The target was a bacterial addiction module toxin of the RelE/StbE family.

Target sequence: MFQIVASTKFLKDLKLLKKRSRADFDLLEAFITKLSISGHEGVDKKHRPHKLKGEYSGYWECHVKPDLLLIWNENSEILLLELVRTGTHSDLF

Starting nanobody, numbered sequentially along its chain: QLQLVESGGGLVQAGGSMRLSCAASRNSDFLYMGWHRQAPGKQRELVAKIFLAVIIYADSVKGRFTISRDNTKNTVYLQMNSLKVEDTAVYYCAAFDLDTLEEYWGQGTQVTVSS

The predicted pose of the binder on its target:
Amino acid sequence: MFQIVASTKFLKDLKLLKKRSRADFDLLEAFITKLSISGHEGVDKKHRPHKLKGEYSGYWECHVKPDLLLIWNENSEILLLELVRTGTHSDLF
Amino acid sequence: QLQLVESGGGLVQAGGSMRLSCAASRNSDFLYMGWHRQAPGKQRELVAKIFLAVIIYADSVKGRFTISRDNTKNTVYLQMNSLKVEDTAVYYCAAFDLDTLEEYWGQGTQVTVSS
């Protein structure tokens, strides 16, 4: 089980998501709860977990739903999961 | 202004149980709510928190303490079982409010465990 922290940008992303869609906020919360257990290894293939390139090189991304993304950093050595960004593809890229 | 109101503290014998409550003065969405404690002469330490539904405990209380919250997510509880003298401290409720992006602290409640 991972310990979780959130970046300042993630907090702002999360506040925006909540304003746009309570349902998406609730879905993301449930997703993060499952992610904290096993990290990327526990993510169902339908969410297409993968490592990013470029600015976020080495960070993980998945699709919580088709246009709701979650970006996180995962350090298995210290069991730390950093929530980095969330939102639509347009919000993040 | 958000206020956190703790209740349930007091005196209890070692081996006993006690339940703390912390209620937020208004509805909000919280990144986390939880409990810290500070014993005389020691630094304040995390006891337990609920971070986006993820539950985290300090090692010293695992198996003895249980954190939970009500359906509204505005009230958090700490069930403390098998209490020890070293659990004696002022217990503080803390919460991070996603609407204001600020952390809030309660006034604290004294828990005293006698042998």

All structures and binding effects described here were computed, and none was measured.

The first mutant, F51L in CDR2, ranked lower than the starting nanobody, which served as the baseline until a better design replaced it. Both phenylalanine and leucine lay against target I4, in a strand. The smaller side chain may have covered this hydrophobic surface less fully, but the contacts themselves did not explain the drop.

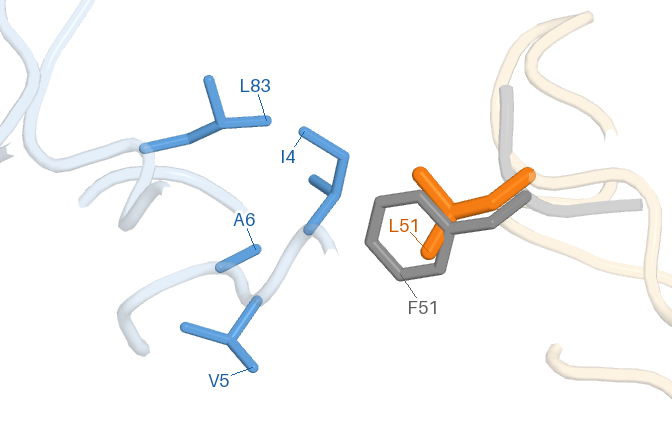
F51L is shown near target I4, V5 and A6, with the old side chain gray, the new one orange and target residues blue, as in all the close-ups. Throughout, dashed lines are the polar contacts of just the one model drawn; the text goes by what most predictions agree on, which may be fewer bonds.

L52V, at the next CDR2 position, scored far below the baseline. The binder's leucine had reached L14, E29 and I32 in the target's helices, whereas the valine mutant could not be placed on the target with confidence. Valine is shorter and branches closer to the backbone, so it may have been unable to span those residues.

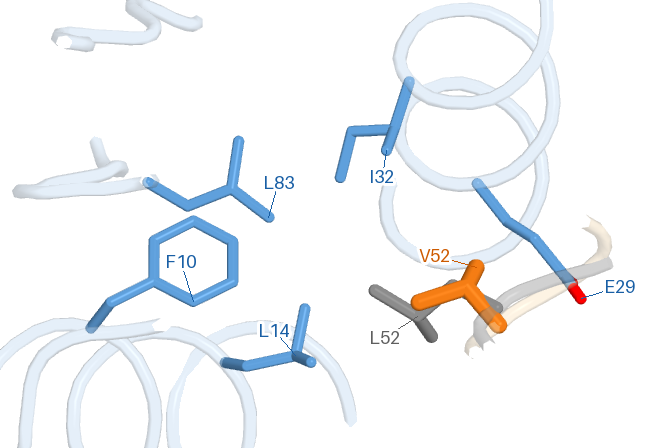
L52V is shown among target F10, L14, E29 and I32.

With D29N in CDR1, predicted binding was reduced. The aspartate had formed salt bridges with target K18 and R22 while resting against K18 and F25. Asparagine still touched K18 and hydrogen-bonded to it, but could form no salt bridge. Elsewhere, the bridges from binder K73 to target E29 and from binder D99 to target K18 also disappeared. Since the two side chains are nearly the same size, the missing negative charge was the likely cause.

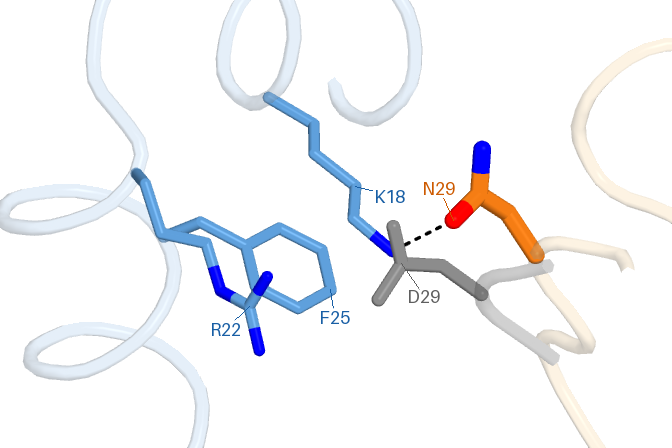
D29N is shown beside target K18, R22 and F25.

The CDR2 mutation L52Y ranked far lower than the baseline. Leucine had fitted against target L14, E29 and I32, but no reliable arrangement of the complex emerged with tyrosine. Together with the valine result, this suggested a site selective for shape, suited to neither a shorter side chain nor a bulky ring bearing a hydroxyl.

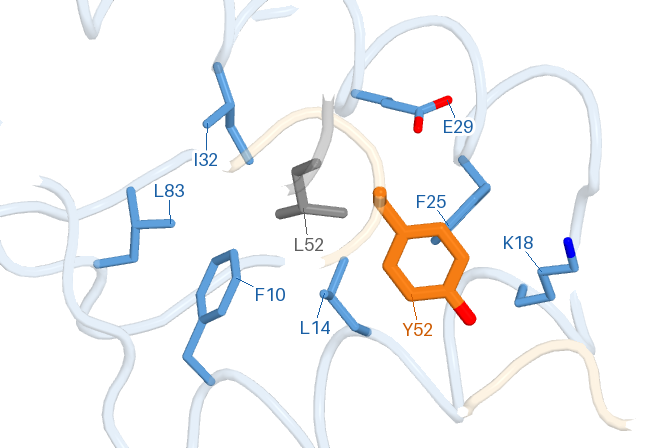
L52Y is shown with target L14, F25, E29 and I32.

The combination D29N+V54L+I55P+L101Q was expected to hurt binding severely. In the baseline, binder D29 had paired with target K18 and R22, binder V54 had met target I4 and S36, and L101 in CDR3 had leaned on target K15. Binder I55 had no lasting contact. The mutant's position on the target was uncertain, and although it included the unfavorable D29N, the size of the loss could not be assigned to any one mutation.

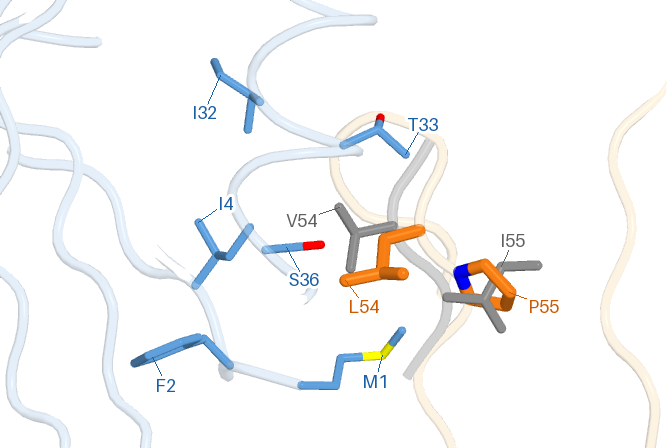
V54L and I55P are shown near target F2, I4 and S36, with the mutant laid onto the earlier design's pose.

D29I+F51I+A53Y+I56V scored far below the baseline and gave no dependable binding geometry. It removed the CDR1 charge facing target K18 and R22, reshaped the CDR2 side chain on target I4, and put a large ring where alanine had met target E29. Binder I56 had only grazed target Q3. Lost charge pairing and crowding were both plausible causes, but their effects could not be separated.

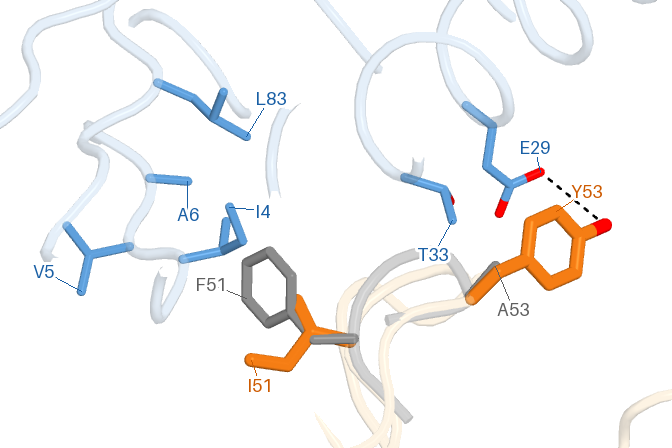
A53Y and F51I are shown with target I4, A6, E29 and T33.

L98I in CDR3 improved predicted binding. Leucine had contacted target L14 and F25, and isoleucine kept these partners while also lying against target K15 and K18. Moving the branch point apparently gave a better fit to this helical surface, where the hydrocarbon stems of lysines can extend a hydrophobic patch. The L98I mutant became the baseline.

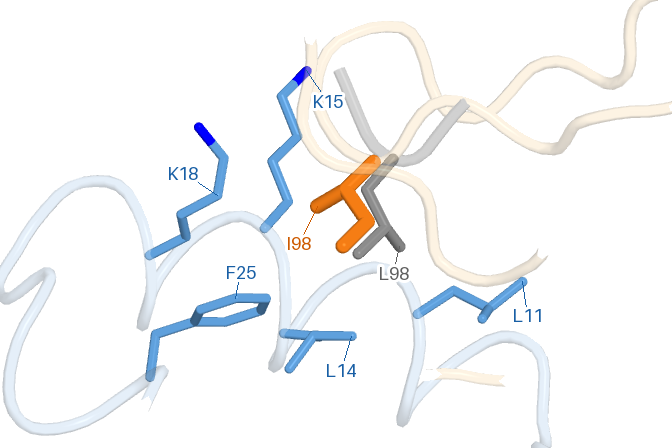
L98I is shown against target L14, K15, K18 and F25.

D29G+L31T+L52Q+I98W was predicted to destabilize the complex greatly. The mutations removed the aspartate that paired with target K18 and R22, and put polar residues in place of the leucines contacting target L11, E29 and I32. They also set a much larger side chain at binder position 98. With no trustworthy model of the bound mutant, the damage could not be traced to a particular change.

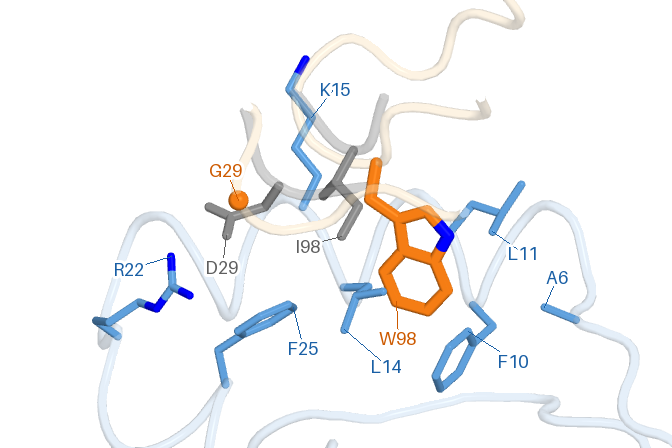
I98W and D29G are shown near target L11, L14, R22 and F25, with the mutant superimposed on the earlier design's pose.

The mutant F30Y+M33R+I55P+F96N ranked lower than the baseline. Of these binder positions, only 96 in CDR3 had steadily touched the target, and asparagine gave up its contact with target L11. The interface also shifted elsewhere: binder F51 gained target A6, binder L52 exchanged target E29 and I32 for L14, and framework K73 lost its salt bridge to target E29. Either the missing ring or indirect effects of the other mutations could have been responsible.

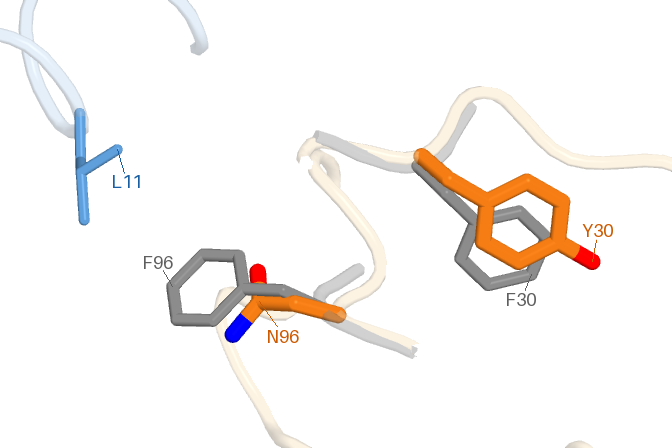
F96N and F30Y are shown with target L11.

V54T in CDR2 reduced predicted binding. Valine had sat against target I4, T33 and S36 in this baseline, while threonine only brushed I4 and S36. The salt bridge from binder K73 to target E29 was lost, as was the contact between binder I98 and target K18. Threonine has nearly the shape of valine, with a hydroxyl replacing a methyl group, so the site appeared to prefer a nonpolar surface.

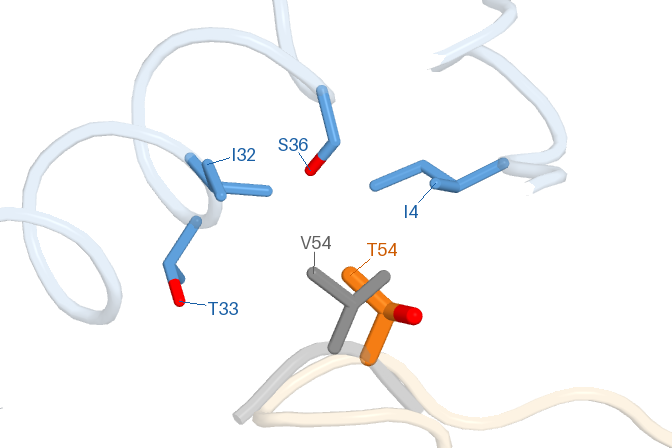
V54T is shown beside target I4, I32, T33 and S36.

F51L+A53S+I56Y+A58T, all in CDR2, scored above the baseline. Binder S53 formed a hydrogen bond to target E29, which alanine had merely touched, and binder Y56 settled against target Q3, where isoleucine had made only glancing contact. Binder L51 stayed on target I4, and position 58 remained without a steady partner. Binder K49 gained a hydrogen bond to the backbone of target I4, while binder L52 lost target I32 and binder K73 lost its bridge to target E29.

The new interactions presumably outweighed the losses, although this comparison could not single out a mutation. The whole set was carried forward, including F51L, which had ranked lower when tried alone.

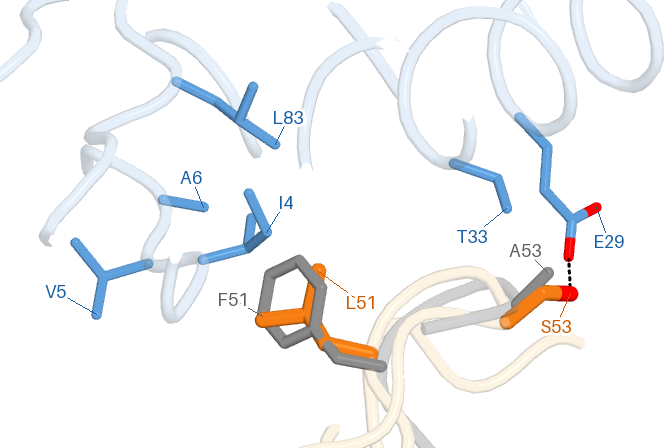
F51L and A53S are shown with target I4, A6, E29 and T33.

On this new baseline, K49I in CDR2 was expected to hurt binding. Lysine had donated a hydrogen bond to the backbone of target I4, whereas isoleucine made no persistent contact. A short hydrocarbon side chain has neither the reach nor the donor group for that bond, which probably accounted for the decline.

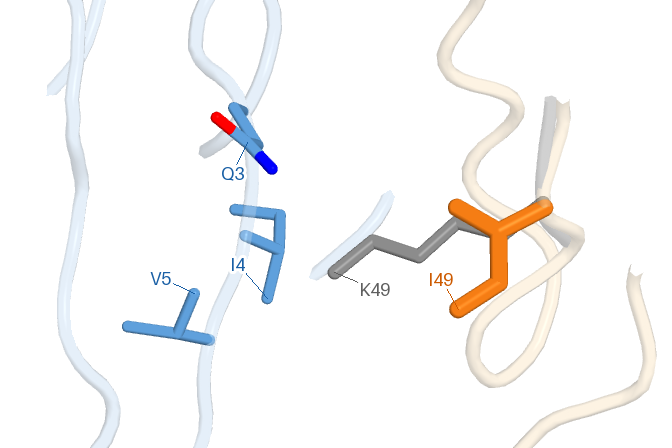
K49I is shown near target Q3, I4 and V5.

The reversion Y56I ranked lower than the baseline. The tyrosine's contact with target Q3 gave way to a faint touch on target Q3 and I4, and the hydrogen bond from binder K49 to the target backbone disappeared. This isolated tyrosine as a contributor within the accepted CDR2 set. Its ring may have acted both by covering Q3 and by helping to hold K49 against the strand.

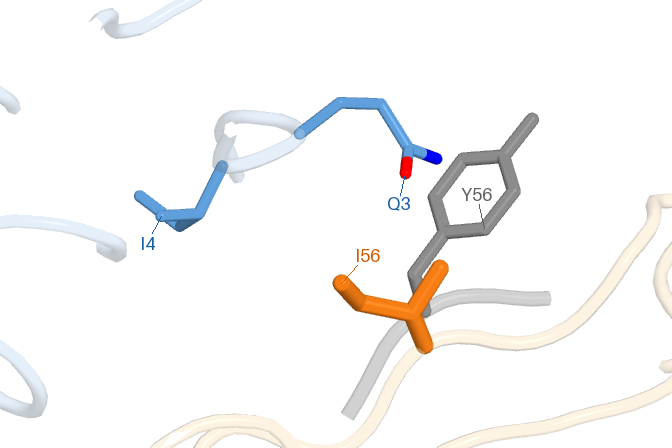
Y56I is shown beside target Q3 and I4.

L101Q in CDR3 was predicted to stabilize the complex. Leucine had rested on target L11, K12 and K15. Glutamine gave up K12, kept L11 and K15, and added a hydrogen bond to the backbone of L11. Its methylene groups seemed to preserve enough of the nonpolar contact while its amide supplied an interaction unavailable to leucine. The mutation joined the baseline.

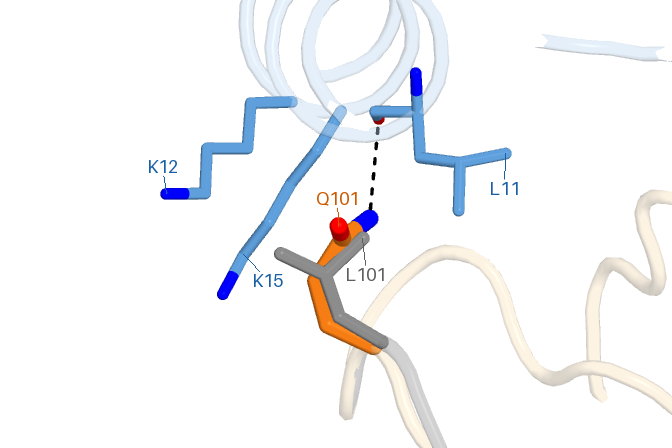
L101Q is shown against target L11, K12 and K15.

L52Y, tried again in the remodelled CDR2, scored far below the baseline. Here leucine had contacted target E29 and made a hydrogen bond through its backbone to target T33. Tyrosine touched target E29 and I32 but lacked that bond. Although binder D29 gained target F25, the hydrogen bonds from binder K49 and S53 were lost, along with the contact of binder I98 with target K18. Accommodating the ring apparently disturbed interactions well beyond its own site.

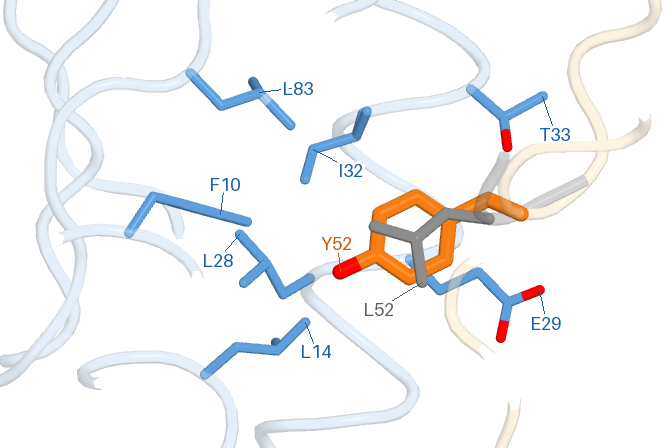
L52Y is shown among target L14, L28, E29, I32 and T33.

Predicted binding was sharply reduced by D99Q in CDR3. The backbone hydrogen bond to target K15 survived, but the salt bridge to target K18 did not, and binder I98 also lost touch with that lysine. As at binder position 29, a neutral amide seemed a poor substitute for a carboxylate facing this basic patch, though glutamine's extra length may also have mattered.

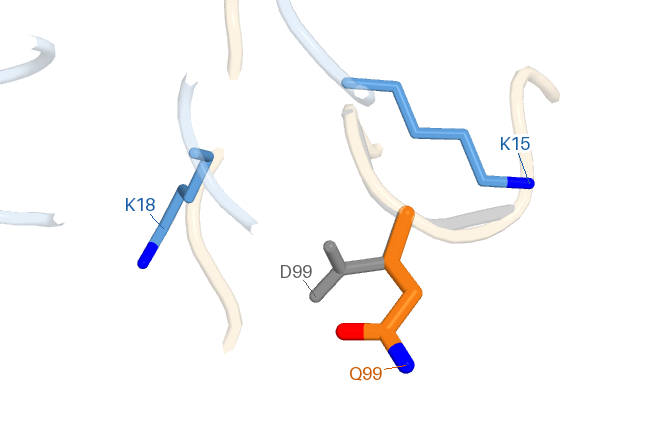
D99Q is shown with target K15 and K18.

F96W in CDR3 left predicted binding essentially unchanged. Either ring lay against target L11, and the larger one found no new partner, while binder I98 lost its contact with target K18. The position appeared to tolerate extra aromatic bulk without profiting from it, and the baseline kept phenylalanine.

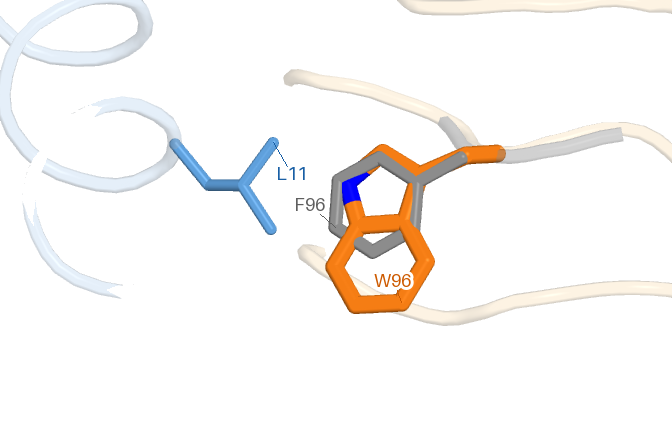
F96W is shown beside target L11.

L31N+K49G+I98L+D99G ranked far lower than the baseline, and its binding mode could not be established. It made the CDR1 residue on target L11 polar, removed the side chains that bonded to the backbone of target I4 and paired with target K18, and undid the favorable L98I. Single mutants had already pointed to the value of binder K49, I98 and D99, so several losses probably added up.

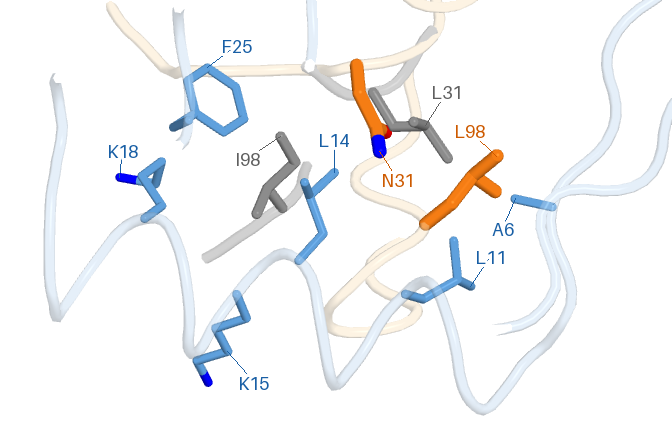
I98L and L31N are shown near target L11, L14, K18 and F25, with the mutant overlaid on the earlier design's pose.

D29Y+V54A+D99Q+Q101F was predicted to destabilize the complex strongly. It removed the aspartates facing target K18 and R22, shortened the side chain on target I4 and S36, and replaced the amide that had bonded to the backbone of target L11. No convincing placement was found from which to read new contacts. D99Q had been very unfavorable alone, and the share of the other mutations remained unknown.

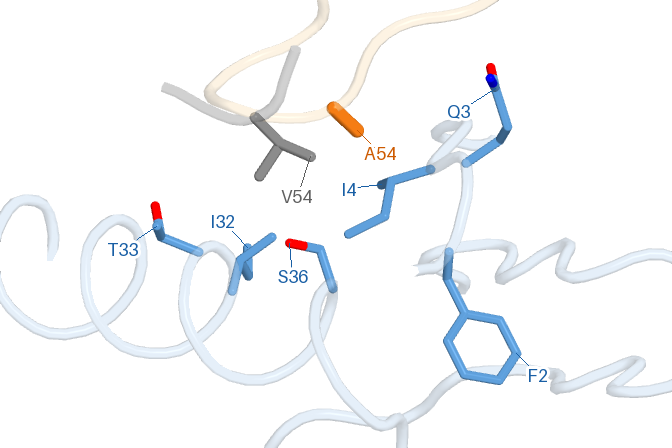
V54A is shown with target I4, I32, T33 and S36.

The best design overall carried F51L+A53S+I56Y+A58T+L98I+L101Q. It ranked far higher than the starting nanobody, and its interface was predicted with confidence.

Final sequence: QLQLVESGGGLVQAGGSMRLSCAASRNSDFLYMGWHRQAPGKQRELVAKILLSVIYYTDSVKGRFTISRDNTKNTVYLQMNSLKVEDTAVYYCAAFDIDTQEEYWGQGTQVTVSS

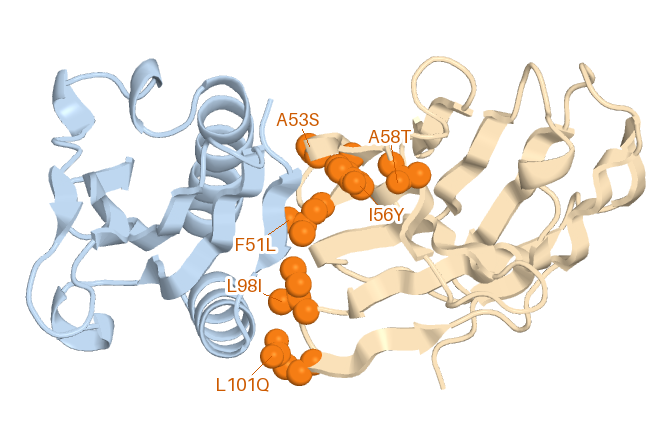
The whole final complex is shown with the target pale blue, the binder pale orange and the side chains that differ from the start as orange spheres.

Along the target's helices, the predictions favored negative charge beside closely fitted hydrophobic groups. Aspartate was preferred at binder position 29, facing target K18 and R22, and at 99, facing K18. Isoleucine at 98 covered target L14, K15, K18 and F25. Around target L11, the favored binder had leucine at 31, which was never varied alone, an aromatic ring at 96, and glutamine at 101 to bond with the backbone.

In CDR2, the predictions favored lysine at 49 and tyrosine at 56 along the target strand bearing Q3 and I4, with nonpolar valine at 54 against target I4 and S36. Leucine was preferred at 52, next to target E29. Leucine at 51 and a hydrogen-bonding serine at 53 were supported only as part of a group. The changes to avoid, by these predictions, were neutralizing either aspartate, shortening position 52 or giving it a bulky ring, making position 54 polar, and removing the donor at 49 or the ring at 56.